A surface that mixes greasy side chains with arginines asks two things of a binder: cover the nonpolar patches, and leave the charges access to water or a polar partner. That was the problem posed by this target, a RelE/ParE family toxin from a type II toxin-antitoxin system of Actinomycetota.

Target sequence: MGRGRGRIAQPLSVTRRVIIRPAAEQDITDAVDWYAGRAPEQIGRFLDELAAAVTRSAESPRLFRTVHREVRRAALRVFPYFVWFVLDDDADLVRVIAVTHYRRDPAVVRSRLEG

The starting design, a helical minibinder of 94 residues: DLEKIIELAKEFGGYQNEDSLSERAQELIIEGFREIGLDEVADVYEKAAELYKNDPEAAMNYVIDELYENNDDEELFEKIDEIIVEGLKKFLNE

This is the structural model for those sequences.
């Protein structure tokens, strides 16, 4: 009954664990650097939307259908970026493997699956 | 990790109050597309904003399907990026 909308996520994290792979961390750094040169005041909002997309991916990964093999894709709302992730059922875990602009060739993401 | 991303968002003044600010930013971006004559792009983003109210994933898939899938017009993609940035700057100046 007490499932209020005022939830503070930090005390009761029941979502899957998230691992952001080093290549995806570099993608995030590259995106932040791009906005730093164009709209530095939007870096906080970009990171906020990124965190929200990753959180949804961890909470309900199967709502994001696979687009190549086991890779799923979640879009940010305002920013033209995808979060690419794999659901690891064994470990109840989401692995973020890439964070790419909409126009980026998906072949980059596929190459990370082999690495 | 995810906690680090959330902490960085707060440090950069990320605005956790969320849907209404996103809607205003979207409106300014859509206006930006229309101002430079990209009316078809504006129409797609406008419909996506309406879809987002009930189904955020469908909204974003619609943008991808209409503008990005099977499209290699890199000049268009650069303009879209520029207008998104300009709309976000206008939003900040309001």
């Amino acid at each position: 009954m007490g499932r209020g909308r005022g939830r503070i996520a930090q005390p009761l994290s029941v979502t899957r664990r998230v691992i952001i792979r080093p290549a995806a961390e570099q993608d995030i750094t590259d995106a932040v650097d791009w906005y730093a040169g164009r709209a530095p005041e939007q870096i906080g909002r970009f990171l906020d939307e990124l965190a929200a997309a990753v959180t949804r991916s961890a909470e309900s990964p199967r709502l994001f259908r696979t687009v190549h093999r086991e890779v799923r894709r979640a879009a940010l709302r305002v920013f033209p970026y995808f979060v690419w992730f794999v659901l690891d059922d064994d470990a109840d875990l989401v692995r973020v493997i890439a964070v790419t602009h909409y126009r980026r060739d998906p072949a980059v993401v596929r190459s990370r699956l082999e690495g | 990790d995810l906690e680090k991303i959330i902490e960085l968002a707060k440090e950069f003044g990320g605005y956790q109050n969320e849907d209404s600010l996103s809607e205003r930013a979207q409106e300014l971006i859509i206006e930006g597309f229309r101002e430079i004559g990209l009316d078809e792009v504006a129409d797609v983003y406008e419909k996506a904003a309406e879809l987002y109210k009930n189904d955020p994933e469908a909204a974003m898939n619609y943008v991808i399907d209409e503008l990005y899938e099977n499209n290699d017009d890199e000049e268009l993609f650069e303009k879209i990026d520029e207008i998104i940035v300009e709309g976000l700057k206008k939003f900040l100046n309001e």

Each substitution's effect on binding was judged by computation, and the structures too were modelled, not measured. Every mutant was built from and compared with the working design, meaning the best one up to that point.

## Mutant 1: Y52N and L88F

The binder's Y52, in helix 3, rested against target R77. Its L88, in helix 5, touched target Q42, V78 and F79 and made a backbone hydrogen bond to Q42. Under Y52N and L88F, predicted binding was worse, and the starting design stayed.

The mutant could not be placed reliably on the target. Removing a ring beside the arginine or crowding the leucine's site could each have hurt, but this pair could not separate them.

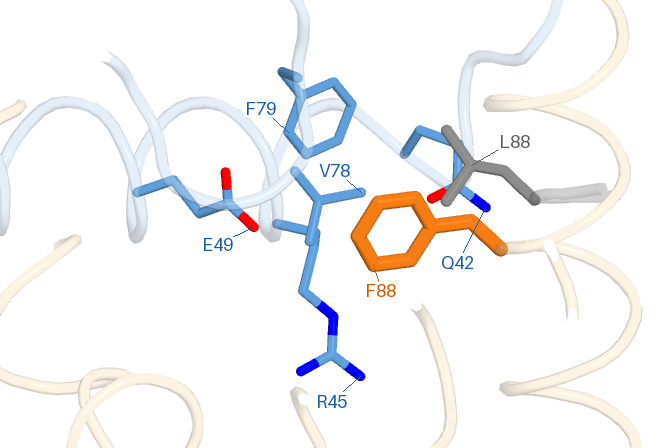
L88F near target Q42, R45, V78 and F79, with the old side chain in gray, the new one in orange and target residues in blue. In every panel, a dashed line is a polar contact in that particular model; the text goes by what most predictions agree on, which may be fewer bonds.

## Mutant 2: L2E and E18F

In helix 1, the binder's L2 lay against target A51 and V54, while its loop residue E18 had no lasting partner. The computed verdict on L2E with E18F was probable impairment, and neither was kept.

No trustworthy bound arrangement emerged. A charge on a nonpolar patch was one plausible cause, though the new phenylalanine may have contributed.

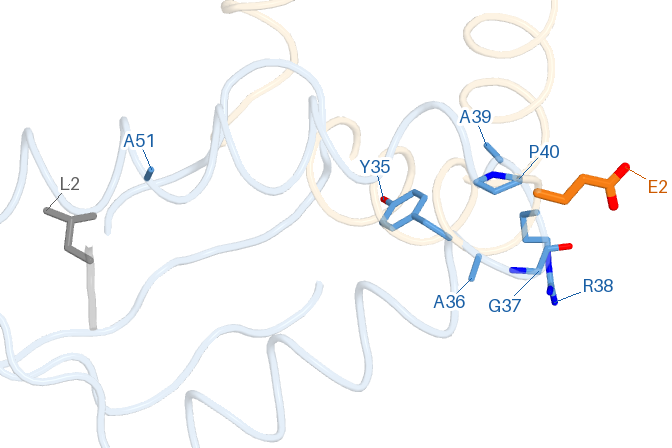
L2E overlaid on the earlier design's pose, with target Y35, R38, A39 and A51.

## Mutant 3: E57M and M60W

In binder helix 4, E57 touched target F64, and M60 touched target A75 and R77. They became methionine and tryptophan, respectively. What followed was a large predicted impairment, and the pair was dropped.

The mutant's position on the target was too uncertain to interpret. The lost acid and the added bulk were both suspects.

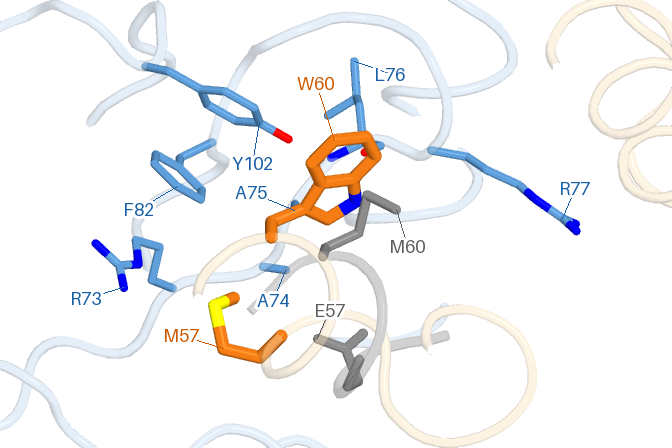
E57M and M60W with target R73, A75, R77 and F82.

## Mutant 4: L21K and Q26M

Both substitutions fell in binder helix 2, where L21 grazed target R45 and Q26 hydrogen-bonded to target R77. Under L21K and Q26M, modelled binding was far better, and this became the working design.

M26 now lay against target V78, K21 had no steady partner, and the binder's K89 reached target E41. Trading a hydrogen bond for nonpolar packing may have helped, as may replacing a little-used leucine with a water-friendly lysine. Neither was tested alone.

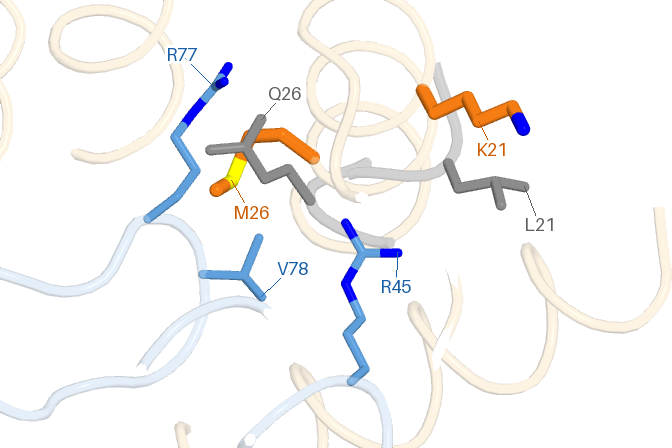
L21K and Q26M with target R45, R77 and V78.

## Mutant 5: L2M

The binder's L2, still against target A51 and V54, became methionine. The prediction for L2M was a probable wash, so leucine stayed.

Methionine kept both partners and added target T55, but binder I5 lost target L47 and binder A9 lost target D48. The longer reach may have been offset by looser packing further along the helix.

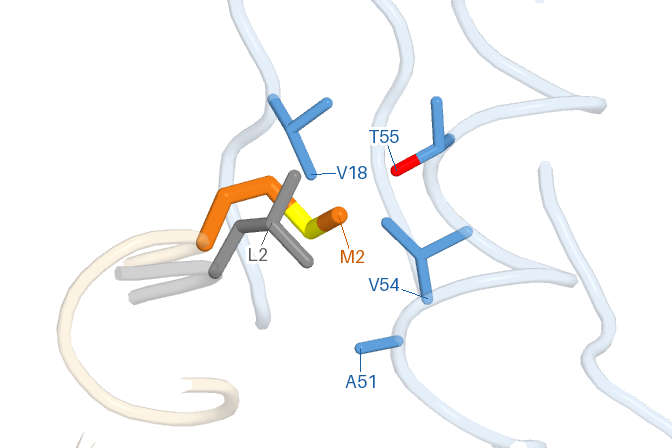
L2M with target V18, A51, V54 and T55.

## Mutant 6: V85I

In the working design, V85 of helix 5 touched target A39. V85I lengthened it by one carbon. What followed was a large predicted enhancement, and the substitution was carried forward.

Isoleucine reached target W34 and Y35 as well as A39. Elsewhere, binder F12 replaced I5 against target L47. Fuller packing against the two aromatic rings was a plausible reason for the gain, though the shift in helix 1 could also have mattered.

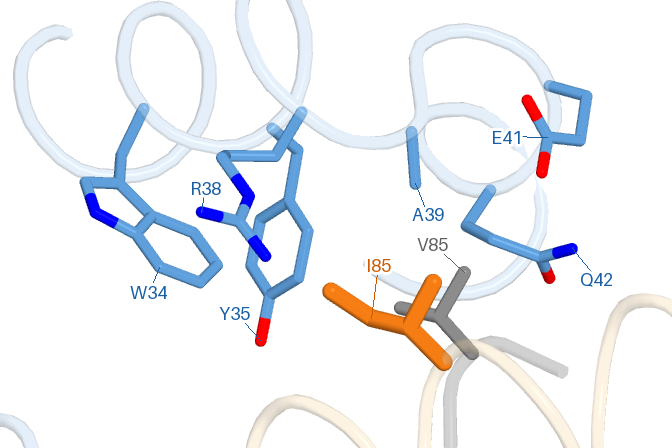
V85I with target W34, Y35, R38 and A39.

## Mutant 7: F77Y

The binder's F77, in helix 5, leaned on target R103. Under F77Y, computed binding was essentially unaffected, and phenylalanine remained.

Tyrosine met the same arginine. The shared ring probably did the work, with the hydroxyl adding little.

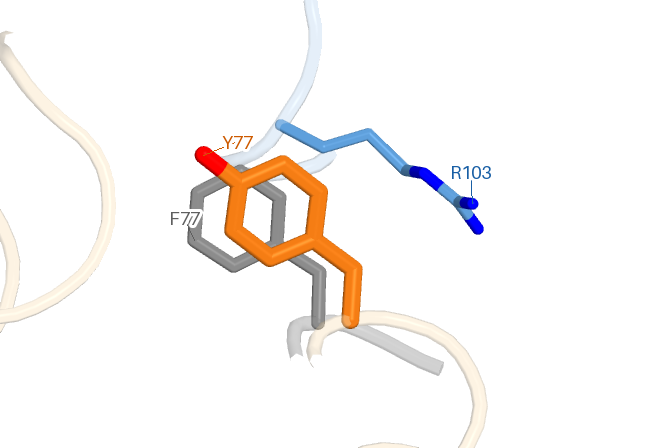
F77Y beside target R103.

## Mutant 8: E57L

The binder's E57, next to target F64, became leucine. The outlook for E57L was probable impairment, and a large one, so glutamate stayed.

Leucine touched both L63 and F64 on the target, and that packing did not explain the drop. With target R56 nearby, the loss of a favorable charge was a reasonable guess, consistent with the earlier pair containing E57M.

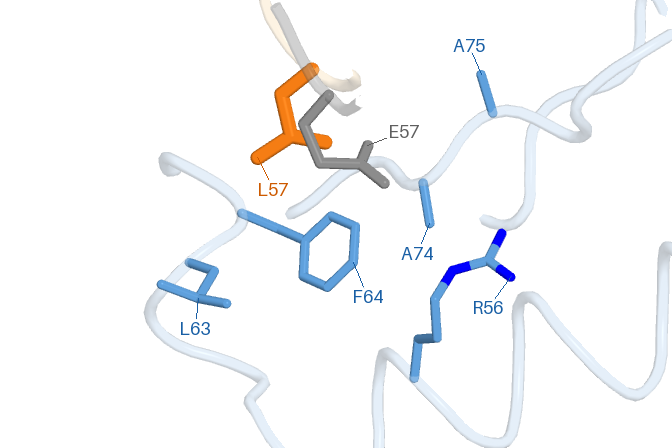
E57L with target R56, L63, F64 and A75.

## Mutant 9: F77A

F77A removed the binder's ring from beside target R103. The predicted consequence was impairment, and alanine was not adopted.

A77 still touched R103, but binder E74 lost its salt bridge to that arginine, while binder M60 gained contact with target R77. A broad ring, whether phenylalanine or tyrosine, may have held R103 in place as a methyl group could not.

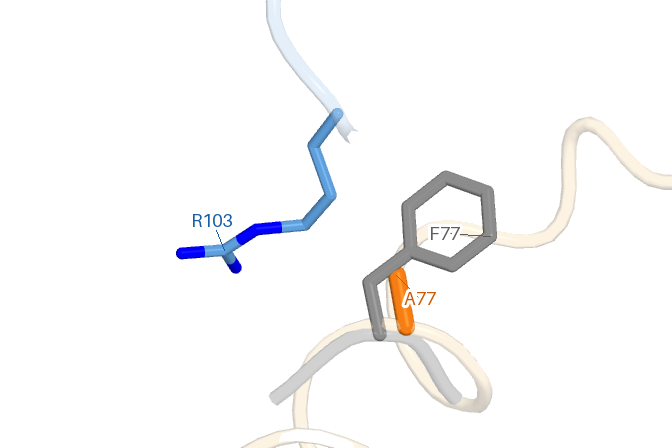
F77A beside target R103.

## Mutant 10: G13A

G13 sat in the binder loop after helix 1, without a persistent target contact. Under G13A, binding was expected to be worse, and glycine was retained.

Alanine found no partner either, so the contacts offered no explanation. Glycine can adopt backbone angles that strain other residues, and the loop may have needed that freedom.

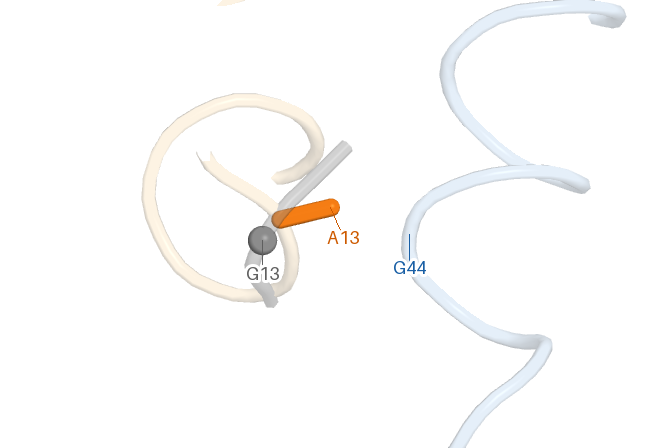
G13A near target G44.

## Mutant 11: L2E and L92K

At opposite ends of the binder, L2 touched target A51 and V54, and L92 of helix 5 touched target E41. The forecast for L2E with L92K was probable impairment, and both leucines stayed.

E2 left its patch for target V18, and K92 only brushed E41 despite their opposite charges. Binder M60 picked up target R77. Lost nonpolar packing was the likely cost. Both mutants containing L2E had fared worse, but each carried a second substitution.

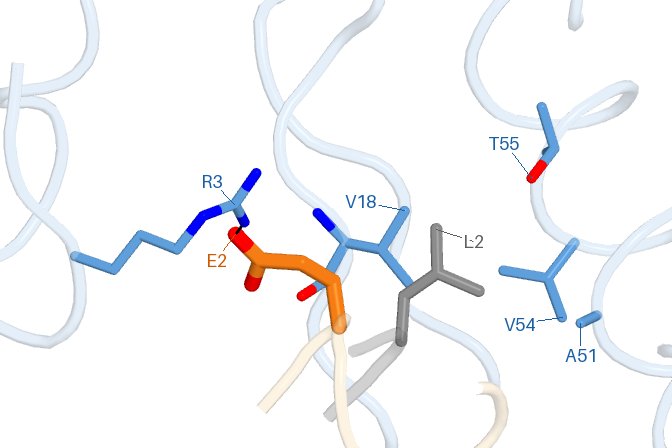
L2E with target V18, A51, V54 and T55.

## Mutant 12: L2F

The binder's L2 was changed again, to phenylalanine, beside target A51 and V54. No net effect on predicted binding followed, and the working design stood.

The ring kept those partners and added target V18 and I20, while binder I5 lost target A51 and binder A9 lost target D48. As with methionine, a gain at the helix tip seemed to be paid for nearby.

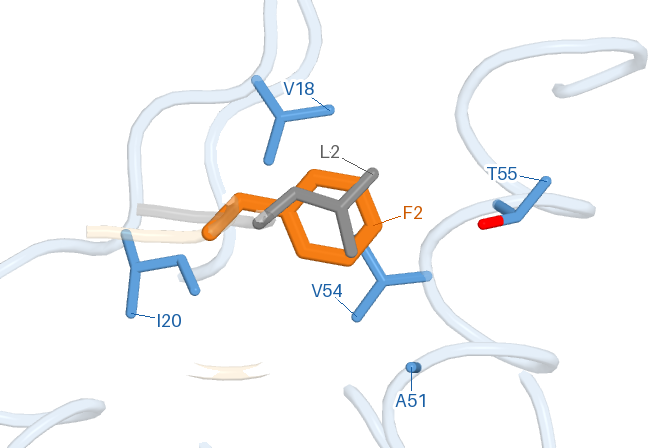
L2F with target V18, I20, A51 and V54.

## Mutant 13: L88F

The binder's L88 was by now nestled among target Q42, R45, V78 and F79. Under L88F alone, modelled binding was far worse, and leucine was kept.

Phenylalanine held Q42 and R45 but lost V78 and F79. Binder F12 also lost target L47, although binder D19 gained a salt bridge to target R77. The rigid ring probably could not settle where the branched leucine did, which may also have hurt the first mutant.

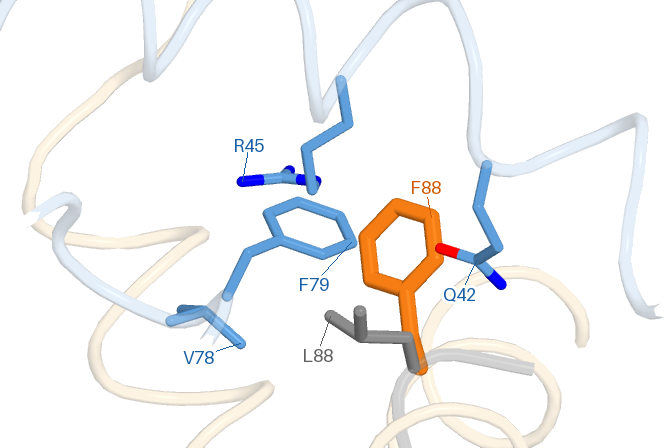
L88F with target Q42, R45, V78 and F79.

## Mutant 14: I64Y

In helix 4, the binder's I64 lay against target F82 and Y102. The computed verdict on I64Y was probable improvement, and it joined the working design.

Tyrosine kept both aromatic neighbors and reached target R73. Binder E57 gained contact with target A74 and a hydrogen bond to the backbone of A75, and binder D1 no longer sat near the like charge of target E25. A ring plausibly suited this aromatic patch, though those other adjustments may have shared in the gain.

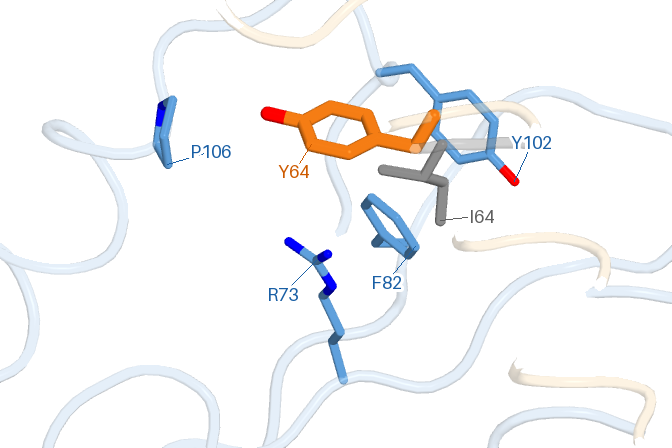
I64Y with target R73, F82, Y102 and P106.

## Mutant 15: E82D

The binder's E82, in helix 5, had no regular target partner. E82D shortened it, with no net effect on computed binding, and was not carried forward.

Aspartate formed a salt bridge with target R38. Binder Y52 and P56 gained contacts with target R77, and binder E57 with target A75. However, binder M26 lost target V78, and E57 lost its salt bridge to target R56. The exchanges apparently cancelled out.

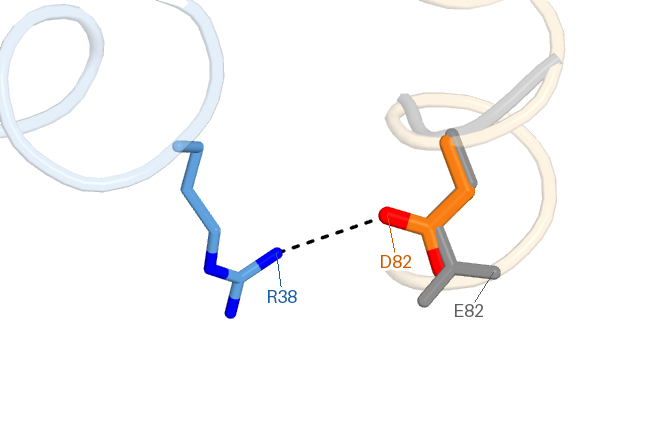
E82D beside target R38.

## Mutant 16: Y64F

The binder's Y64 touched target R73, F82 and Y102. Under Y64F, predicted binding was about the same, and tyrosine stayed.

Phenylalanine kept F82 and Y102 but lost R73. This suggested that the advantage over isoleucine came from the ring, with the hydroxyl and the arginine contact dispensable.

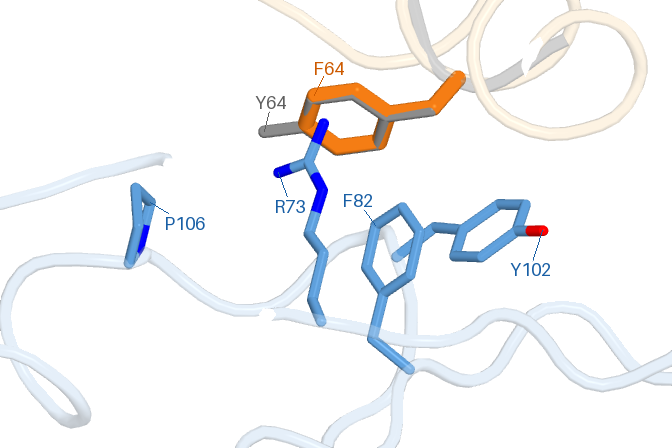
Y64F with target R73, F82, Y102 and P106.

## Mutant 17: I85V

The binder's I85, against target W34, Y35 and A39, was returned to valine. The forecast for I85V was a probable wash, and isoleucine remained.

Valine lost W34 but held Y35 and A39. The contacts did not fully explain why undoing a large gain cost so little. Valine now reached Y35, which it had not just before V85I, and tyrosine had since arrived at binder position 64, so the extra carbon's value may have depended on the surrounding design.

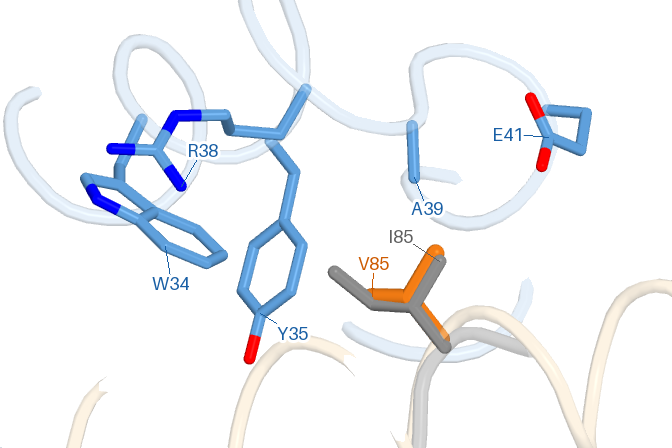
I85V with target W34, Y35, R38 and A39.

## Mutant 18: M60K

The binder's M60, resting on target A75, became lysine. What followed in the prediction was no net effect, and methionine was retained.

Lysine still touched A75 and hydrogen-bonded to its backbone, but came near the positive charge of target R56. Binder Y52 gained a hydrogen bond to target R77, while binder E57 lost its A74 contact and A75 hydrogen bond. The new bonds may have balanced the repulsion and losses.

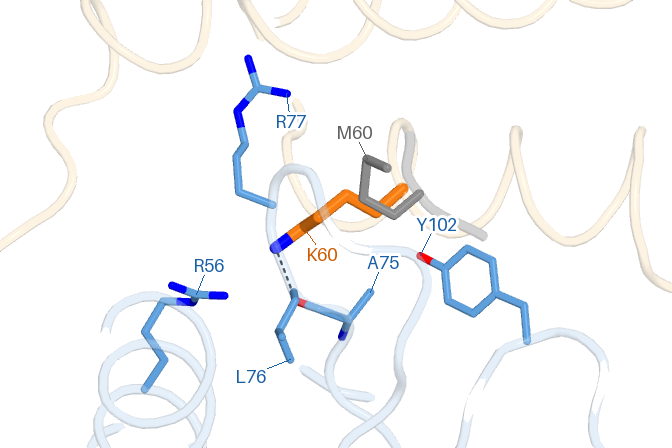
M60K with target R56, A75 and R77.

## The resulting design

The best design was mutant 14, carrying L21K, Q26M, I64Y and V85I. It was predicted to bind far better than the start, with a confidently modelled interface.

Final sequence: DLEKIIELAKEFGGYQNEDSKSERAMELIIEGFREIGLDEVADVYEKAAELYKNDPEAAMNYVYDELYENNDDEELFEKIDEIIIEGLKKFLNE

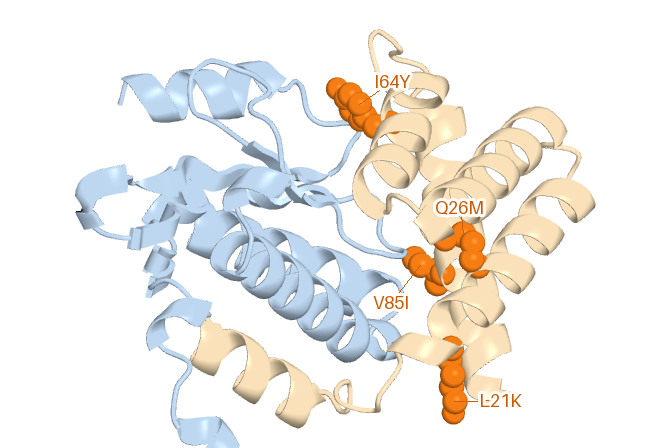
The whole complex, with the target pale blue, the binder pale orange and the side chains of L21K, Q26M, I64Y and V85I as orange spheres.

## What this target wanted

The predictions favored nonpolar side chains shaped to each patch. Binder position 88 did best with leucine against target V78 and F79. Position 64 preferred an aromatic ring beside target F82 and Y102, as did position 77 beside target R103, and phenylalanine or tyrosine served at both. At binder position 85, isoleucine was the safer choice against target W34 and Y35, although valine matched it later. Binder M26, on target V78, and K21 were favored as a pair.

Helix 1 covered the target's L47, A51 and V54, with leucine, methionine and phenylalanine about equal at binder position 2. The predictions also favored keeping the binder's acidic E57 near target R56 and its loop glycine G13, while position 60 accepted methionine or lysine.

The substitutions to avoid on this computed evidence were L88F, E57L, F77A and G13A. Charges at binder positions 2 and 92, and tryptophan at 60, were suspect but appeared only in pairs. An added contact or salt bridge often brought no predicted benefit when another part of the interface let go.